# Antibody Fv design against an Acidimicrobiia bacterium RNA methyltransferase

Target RNA methyltransferase: MAYDETIAEAIRQLLGQRKDVAEKRLVGGGLGFMVGGNLCCGISSRGLTVRVGAEGKQAAVAMEHVGPLAFGGKETAAFVVVAPEALEDPDILAAWVGRGLKFVETL

Starting Fv, with heavy (HC) and light (LC) chains each numbered sequentially: VH: QVQLLESGAELARPGASVKLSCKASGYTFTKYYMQWVRQRPGQGLEWIGAINPKKGTTRYSQKFKGKATLTADTSSSTASMQLSSLASEDSAVYYCARQFALIDYWGQGTSVTVSS VL: DIQMTQSPSSLSASLGGKVTITCKANQDNGYVLAWYQHKPGKGPRLLIYYISMLESGISSRFSGSGSGRDYSFSISNLEPEDAATYYCLQGVIGPKTFGGGTKLEIK

Folding the sequences together gives this model.
């Protein structure tokens, strides 16, 4: 499985009343959630990927259960990953999806 | 069809304990947190605590630590709350509510009356 | 612990009117705030989450707004069935905290 379907369904509950949401496959087999045409967050075997912007990334990677999103050792500028084990807490999940929403609404 | 069926009304004396139950049906019990909330007469809603039925881990409001004990029985899909050392201030309606991402379904409430 | 100060504690309004209820948090804790309706003899009902998103099946007469520490909830075109007590709920940081409630009477 490229992603935890239970977490994907929880994200659908959080976003389900919005009319501007689309789901797309991510590179590497995860599931991305587009909001207003912008990638907001995604779920994969790595955990929850969240778009927080460069300033948000700098603050967020210091937090427990949060790390940078990287490919081939190169960190993305605007994304962080929330560890899968932390996502069992629905309040942590809701907070990070909310941070992604807050960021993409500035775009 | 989702249901949270709470146990019947309780009448207790000060200093006693009661155990309230919340039987879940119509969904996968272990995938949802169970929240507990009370309302004293003439007062607002107060959060008591939550349990993860899969892991048995709990969180409590500071006010209710030592007062409330939350458990879950996955074989019967039943969450329970024991209230100990009851006092008149514990007379209230007690609700269970499930949380997947959102707290989206609530039981009907259980009335607890503590009288000397 | 986060405290939510909800005001007013009660109000009375006419059919067809509009009311606004506020909640103020003592700390900024993000995007996760919900509003519930509670009628005697029933469990509370979720109306709005993520500050402004309507739950499925909830009338667009209900609306929410706010940011930071200050949140508002409004009901437009009041109907008799809107007589209830309304609560804000926040639970992202630490324990979940309800506002004190607002009892709405329809005259």
């Amino acid at each position: 499985m490229a992603y935890d379907e239970t977490i994907a369904e929880a994200i659908r509950q959080l976003l389900g009343q919005r009319k501007d949401v689309a789901e797309k496959r991510l590179v590497g087999g995860g599931l991305g959630f587009m909001v207003g045409g912008n990638l907001c967050c995604g779920i994969s075997s790595r955990g929850l990927t969240v778009r927080v912007g460069a300033e948000g990334k700098q603050a967020a990677v210091a937090m427990e259960h949060v790390g940078p999103l990287a490919f081939g050792g190169k960190e993305t500028a605007a994304f962080v990953v929330v560890a899968p084990e932390a996502l069992e807490d629905p309040d942590i999940l809701a907070a990070w999806v909310g941070r992604g929403l807050k960021f993409v609404e500035t775009l | 069809q989702v249901q949270l069926l709470e146990s019947g009304a309780e009448l207790a004396r000060p200093g006693a304990s009661v155990k309230l139950s919340c039987k879940a049906s119509g969904y996968t019990f272990t995938k949802y947190y169970m929240q507990w909330v009370r309302q004293r007469p003439g007062q607002g809603l107060e959060w008591i605590g939550a349990i993860n039925p899969k892991k048995g881990t709990t969180r409590y409001s500071q006010k209710f630590k030592g007062k409330a004990t939350l458990t879950a029985d996955t074989s019967s899909s039943t969450a329970s709350m024991q209230l100990s050392s009851l006092a008149s201030e514990d007379s209230a309606v007690y609700y269970c509510a499930r949380q997947f991402a959102l707290i989206d379904y609530w039981g009907q409430g259980t009335s607890v009356t503590v009288s000397s | 612990d986060i405290q939510m100060t909800q005001s007013p504690s009660s109000l009375s309004a006419s059919l067809g009117g509009k009311v606004t209820i506020t909640c103020k948090a003592n700390q900024d804790n993000g995007y996760v705030l919900a509003w519930y309706q509670h009628k005697p003899g029933k469990g509370p009902r979720l109306l709005i989450y993520y500050i402004s998103m309507l739950e499925s099946g909830i009338s667009s007469r209900f609306s929410g707004s706010g940011s930071g520490r200050d949140y508002s909830f409004s009901i437009s075109n009041l109907e008799p069935e809107d007589a209830a007590t309304y609560y804000c709920l926040q639970g992202v940081i630490g324990p979940k905290t309800f506002g004190g409630g607002t009892k709405l009477e329809i005259k």

All structures and all effects of sequence changes described here are computed predictions, not measurements.

## Step 1: HC Phe100Lys/HC Leu102Ala

In CDR-H3, HC Phe100 lies against target Thr6, Glu9, Ala10 and Gln13. HC Leu102 packs against target Gln13 and Leu14, with a backbone hydrogen bond to Gln13. The variant is predicted to bind far worse than the starting design, which remains the incumbent.

No reliable pose emerges. Removing two large hydrophobic side chains may leave the loop poorly seated, but their effects cannot be separated here.

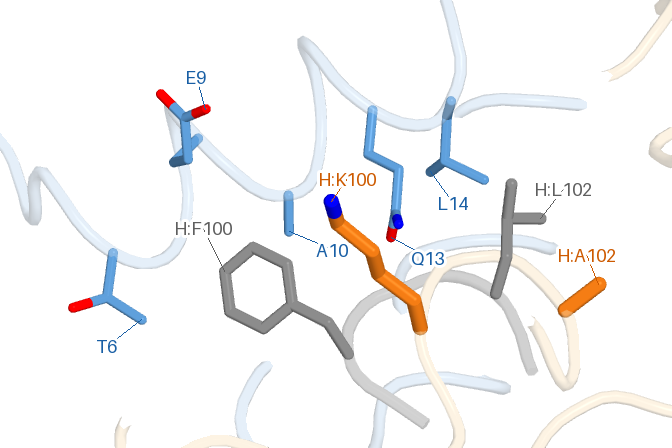
HC Phe100Lys/HC Leu102Ala on the incumbent's pose near target Glu9, Gln13 and Leu14, with old side chains gray, new ones orange and target residues blue. Throughout, dashed lines are the polar contacts of just the one model drawn; a bond that most other predictions lack is treated as absent in the text.

## Step 2: HC Ala101Ile/LC Lys96Asn

HC Ala101 (CDR-H3) nestles against target Ala10, Gln13 and Leu14, its backbone hydrogen bonding to Gln13. LC Lys96 (CDR-L3) forms a salt bridge with target Asp91. Predicted binding is greatly diminished by the pair.

The complex cannot be placed with confidence. Branched isoleucine may crowd the helix, and neutral asparagine cannot form a salt bridge.

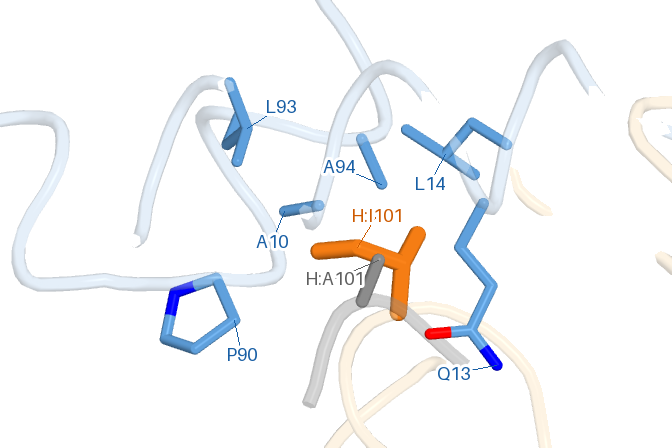
HC Ala101Ile near target Ala10, Gln13 and Leu14.

## Step 3: HC Gln99Arg/LC Tyr31His

HC Gln99 (CDR-H3) touches target Pro90 and hydrogen bonds to Asp91. LC Tyr31 (CDR-L1) covers target Gly98 and Leu101 and hydrogen bonds to Glu105. In the modelled complex, this is a strongly affinity-reducing change.

The pose is again uncertain. Arginine complements aspartate in charge but may be too long here, while histidine offers less surface than tyrosine.

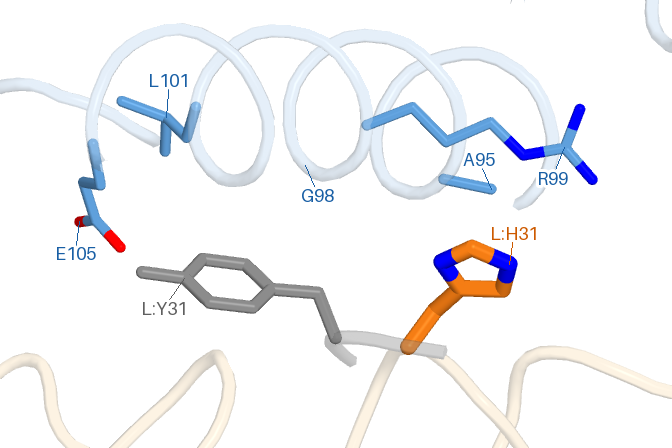
LC Tyr31His on the incumbent's pose, near target Gly98, Leu101 and Glu105.

## Step 4: HC Lys31Ser/LC Gly91Ser

HC Lys31 (CDR-H1) has no consistent target contact, and LC Gly91 (CDR-L3) only grazes target Asp91. The variant's predicted affinity exceeds the incumbent's, and both replacements carry forward.

HC Ser31 still makes no lasting contact, and LC Ser91 remains marginal, so contacts do not explain the gain. Replacing flexible glycine may steady CDR-L3.

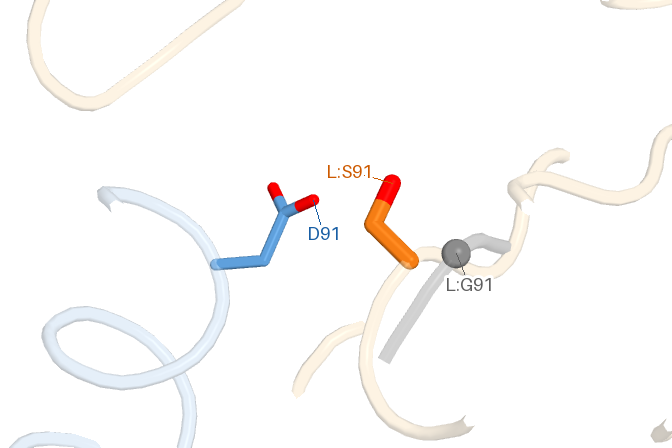
LC Gly91Ser beside target Asp91.

## Step 5: LC Tyr49Val/LC Tyr50Leu

Framework residue LC Tyr49 rests on target Leu14 and Gln17 and hydrogen bonds to the Leu14 backbone. LC Tyr50 (CDR-L2) spans target Leu14, Ala94, Gly98 and Leu101, hydrogen bonding to the backbones of Ala94 and Gly98. This sequence is expected to bind more loosely, so the incumbent stays.

LC Val49 loses contact and LC Leu50 reaches only Leu14, although LC Met53 picks up target Leu15. The aliphatic side chains probably lack the reach and hydroxyls this surface needs.

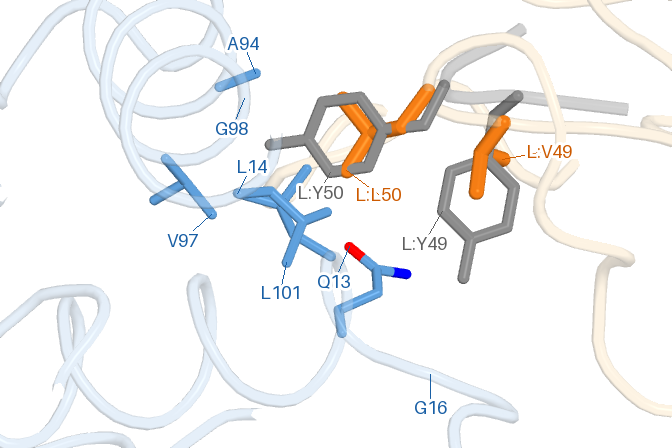
LC Tyr49Val/LC Tyr50Leu near target Leu14, Ala94, Gly98 and Leu101.

## Step 6: HC Phe100Lys/LC Glu55Ala

HC Phe100 lies along the helix from target Thr6 to Gln13, while LC Glu55 (CDR-L2) has no stable contact. The pair reads as a gain for predicted binding, and this variant becomes the incumbent.

HC Lys100 packs against just Glu9 and Ala10, and LC Ala55 brushes target Gln17. HC Lys55 gains packing with target Glu88, while HC Ala101 loses packing with Gln13. Adding a positive charge and removing a negative one may suit the acidic target, though no salt bridge to Glu9 appears. Lysine's tolerance here points to HC Leu102Ala as the likelier problem in step 1.

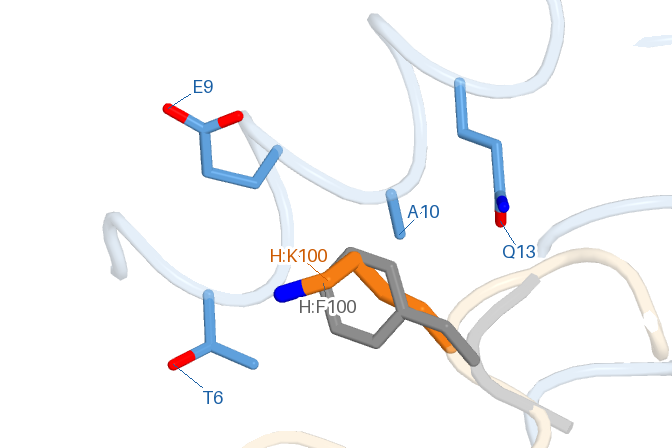
HC Phe100Lys near target Thr6, Glu9, Ala10 and Gln13.

## Step 7: LC Gly30Tyr/LC Met53Asn

LC Gly30 (CDR-L1) makes no regular contact, and LC Met53 (CDR-L2) leans on target Gln17 and Arg18. The variant is predicted to bind worse and is dropped.

LC Tyr30 reaches target Gly98 and Lys102, but LC Tyr31 loses Gly98, and LC Asn53 only skims Leu14. The new ring may displace its neighbour rather than add to it, though either replacement could be responsible.

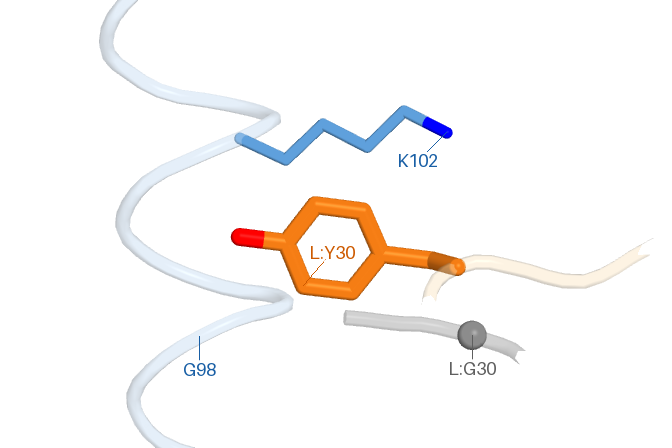
LC Gly30Tyr near target Gly98 and Lys102.

## Step 8: HC Lys100Met/LC Met53Ala

HC Lys100 touches target Glu9 and Ala10, and LC Met53 touches Gln17 and Arg18. Predicted binding is essentially unaffected, and the incumbent is kept.

HC Met100 preserves the packing, while LC Ala53 loses contact. Unless the effects cancel, neither the charge at HC 100 nor the contacts of LC 53 are essential.

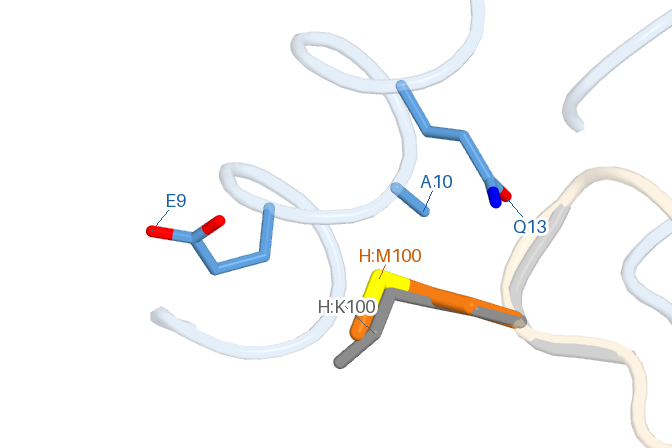
HC Lys100Met near target Glu9, Ala10 and Gln13.

## Step 9: HC Ala101Leu/LC Gly30Tyr

HC Ala101 fits against target Ala10 and Leu14, with its backbone bonded to Gln13. LC Gly30 has no settled contact. Together the replacements are computed to be sharply affinity-reducing.

HC Leu101 touches Ala10 and Gln13 but loses Leu14 and the hydrogen bond. LC Tyr30 meets target Arg99. HC Arg59 gains a salt bridge to Asp91, but contacts with Glu9 and Glu88 are lost. Taken with step 2, this suggests little room at HC 101.

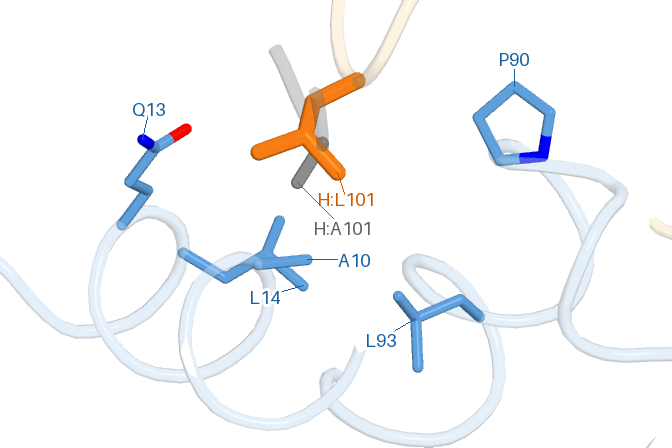
HC Ala101Leu near target Ala10, Gln13 and Leu14.

## Step 10: HC Tyr33Trp/LC Gly30Tyr

HC Tyr33 (CDR-H1) packs against target Glu88 and Pro90 and hydrogen bonds to the Glu88 backbone. LC Gly30 is not engaged. Predicted affinity roughly equals that of the incumbent, which stays.

HC Trp33 reproduces these interactions, plausibly because it also combines a ring with a hydrogen bond donor. Glu88 trades its salt bridge with HC Lys55 for hydrogen bonds with HC Asn52 and Thr57. LC Tyr30 finds no steady partner, and its tolerance here casts more suspicion on HC Ala101Leu in step 9.

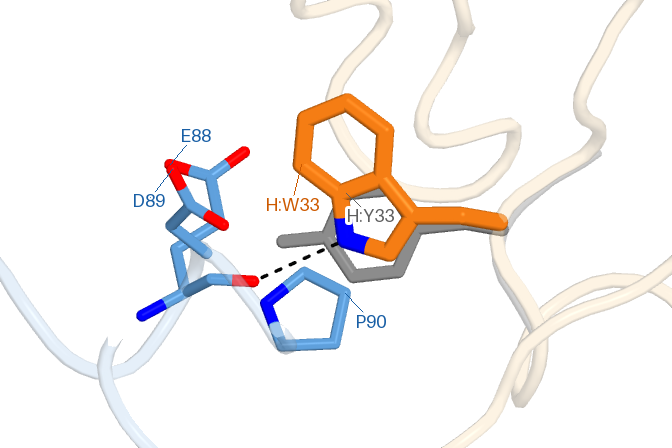
HC Tyr33Trp near target Glu88, Asp89 and Pro90.

## Step 11: LC Tyr50His/LC Lys96Arg

LC Tyr50 links target Leu14 to the helix bearing Ala94, Gly98 and Leu101, and LC Lys96 pairs with Asp91. This sequence is modelled as binding much more loosely.

LC Arg96 keeps the salt bridge, and LC Ser91 adds a hydrogen bond to Asp91. LC His50, like leucine in step 5, retains only Leu14. Losing the link between helices is the likelier cause.

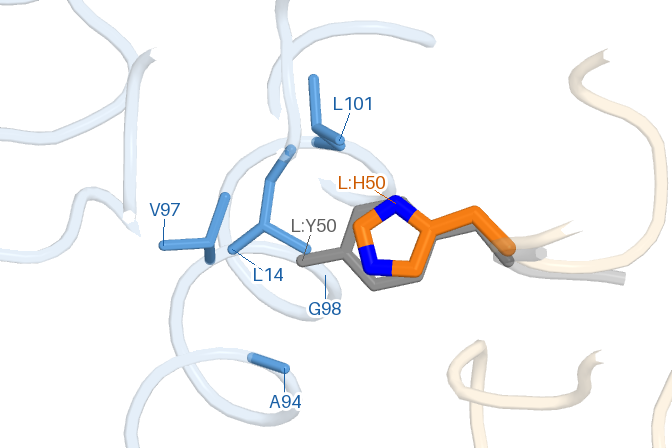
LC Tyr50His near target Leu14, Ala94, Gly98 and Leu101.

## Step 12: LC Tyr31Trp/LC Tyr49Val

LC Tyr31 covers target Gly98, Leu101 and Lys102. LC Tyr49 contacts target Gln17 and hydrogen bonds to the Leu14 backbone. The prediction amounts to a large loss for binding.

LC Trp31 keeps the same partners, but LC Val49 again disengages, and LC Tyr50 loses its hydrogen bond to Gly98. Valine probably leaves a gap, and the bulkier tryptophan may also disturb Tyr50.

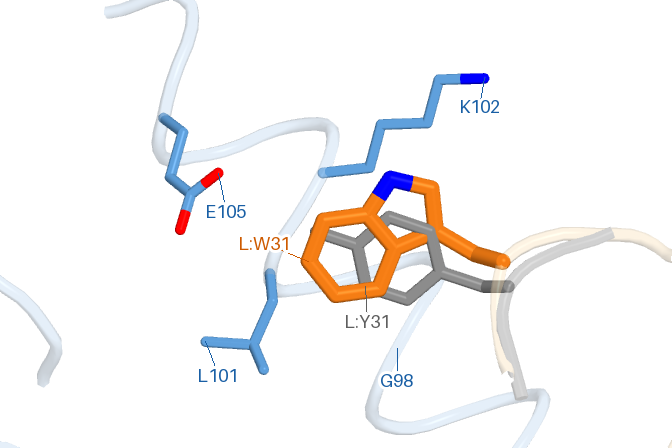
LC Tyr31Trp near target Gly98, Leu101, Lys102 and Glu105.

## Step 13: HC Tyr33Pro/HC Leu102Asn

HC Tyr33 holds target Glu88 and Pro90, while HC Leu102 holds Gln13 and Leu14. The variant is predicted to bind far worse.

The pose shifts. HC Pro33 keeps only Pro90, and HC Asn102 leaves its former partners for a backbone hydrogen bond to target Asp91. Proline lacks tyrosine's donor and asparagine is a poor match for Leu14, so both anchors probably weaken.

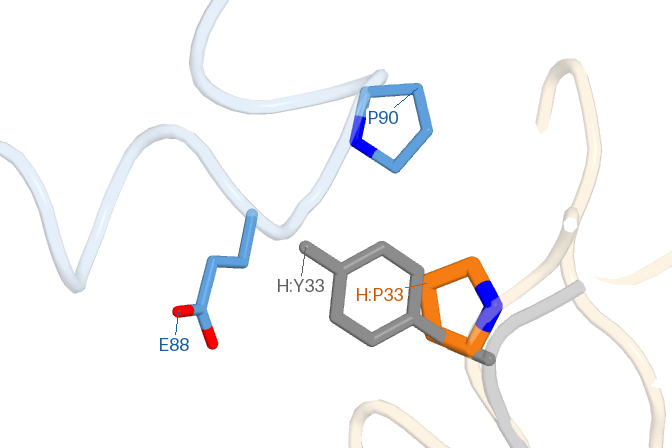
HC Tyr33Pro near target Glu88 and Pro90, with the old binder laid onto the new pose.

## Step 14: HC Leu102Asp/LC Leu54Ile

HC Leu102 sits against target Gln13 and Leu14, whereas LC Leu54 (CDR-L2) only brushes Gln17. Expected binding is severely diminished.

LC Ile54 remains peripheral. HC Asp102 scarcely reaches Leu14, and Gln13 loses its hydrogen bonds with HC residues 101, 102 and 104. A charge beside hydrophobic Leu14 likely unsettles the loop.

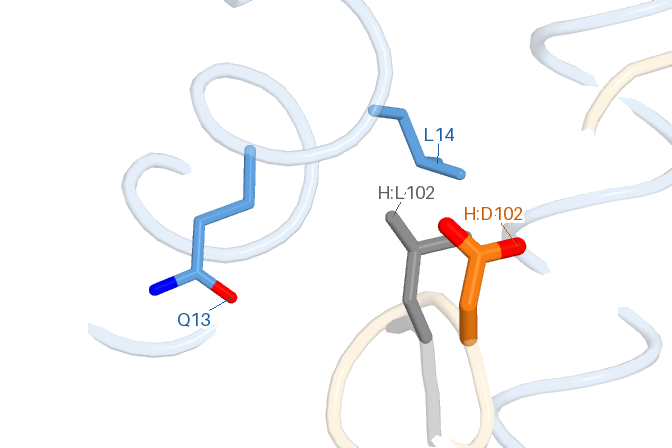
HC Leu102Asp near target Gln13 and Leu14.

## Step 15: HC Leu102Met/LC Ser56Lys

HC Leu102 provides packing against target Gln13 and Leu14 and a backbone hydrogen bond to Gln13. LC Ser56 (CDR-L2) grazes Gln17. The computed change is affinity-reducing, and the incumbent stays.

HC Met102 keeps the packing but loses the hydrogen bond, while LC Lys56 remains marginal. Methionine's hydrophobicity may soften the loss relative to the other replacements at HC 102, but leucine's shape seems to seat the backbone better.

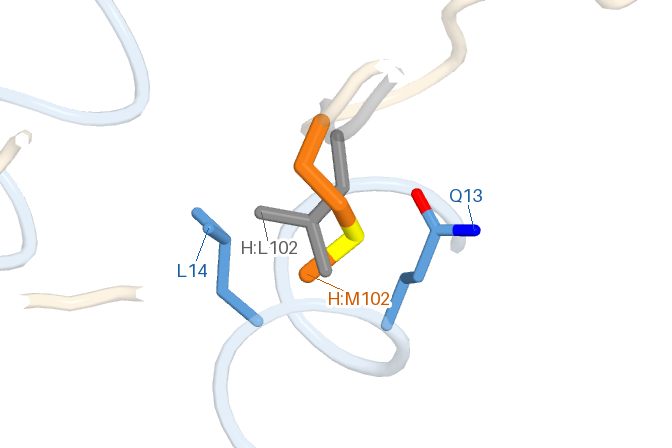
HC Leu102Met near target Gln13 and Leu14.

## Final design

The best design comes from step 6. It carries HC Lys31Ser/HC Phe100Lys/LC Glu55Ala/LC Gly91Ser, has a confidently modelled interface and is predicted to bind far better than the start.

Final sequence: VH: QVQLLESGAELARPGASVKLSCKASGYTFTSYYMQWVRQRPGQGLEWIGAINPKKGTTRYSQKFKGKATLTADTSSSTASMQLSSLASEDSAVYYCARQKALIDYWGQGTSVTVSS VL: DIQMTQSPSSLSASLGGKVTITCKANQDNGYVLAWYQHKPGKGPRLLIYYISMLASGISSRFSGSGSGRDYSFSISNLEPEDAATYYCLQSVIGPKTFGGGTKLEIK

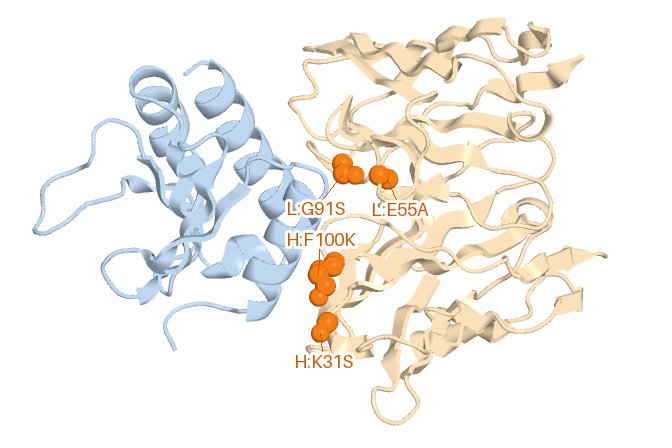
The final complex, with the target pale blue, the binder pale orange and side chains that differ from the start as orange spheres.

## What the target wants

Every replacement was tested in a pair, so individual preferences are inferred. Around target Ala10, Gln13 and Leu14, the predictions favor small HC Ala101 and hydrophobic HC Leu102, with their backbones and HC Asp104 hydrogen bonding to Gln13. They also favor tyrosines at LC 49 and 50, which combine packing with hydrogen bonds to the target backbone, and at LC 31, over target Gly98 and Leu101.

At the acidic patch of target Glu88, Asp89 and Asp91, the favored design keeps HC Lys55, HC Arg59 and LC Lys96 as salt bridge partners. HC Gln99 and a hydrogen-bonding aromatic at HC 33 cover target Pro90. HC 100 accepts lysine or methionine, and LC 53 appears dispensable.

The predictions argue against bulk at HC 101, small or polar side chains at HC 102, and shortening the contacting tyrosines. Both predicted gains leave these anchors intact and change positions around them.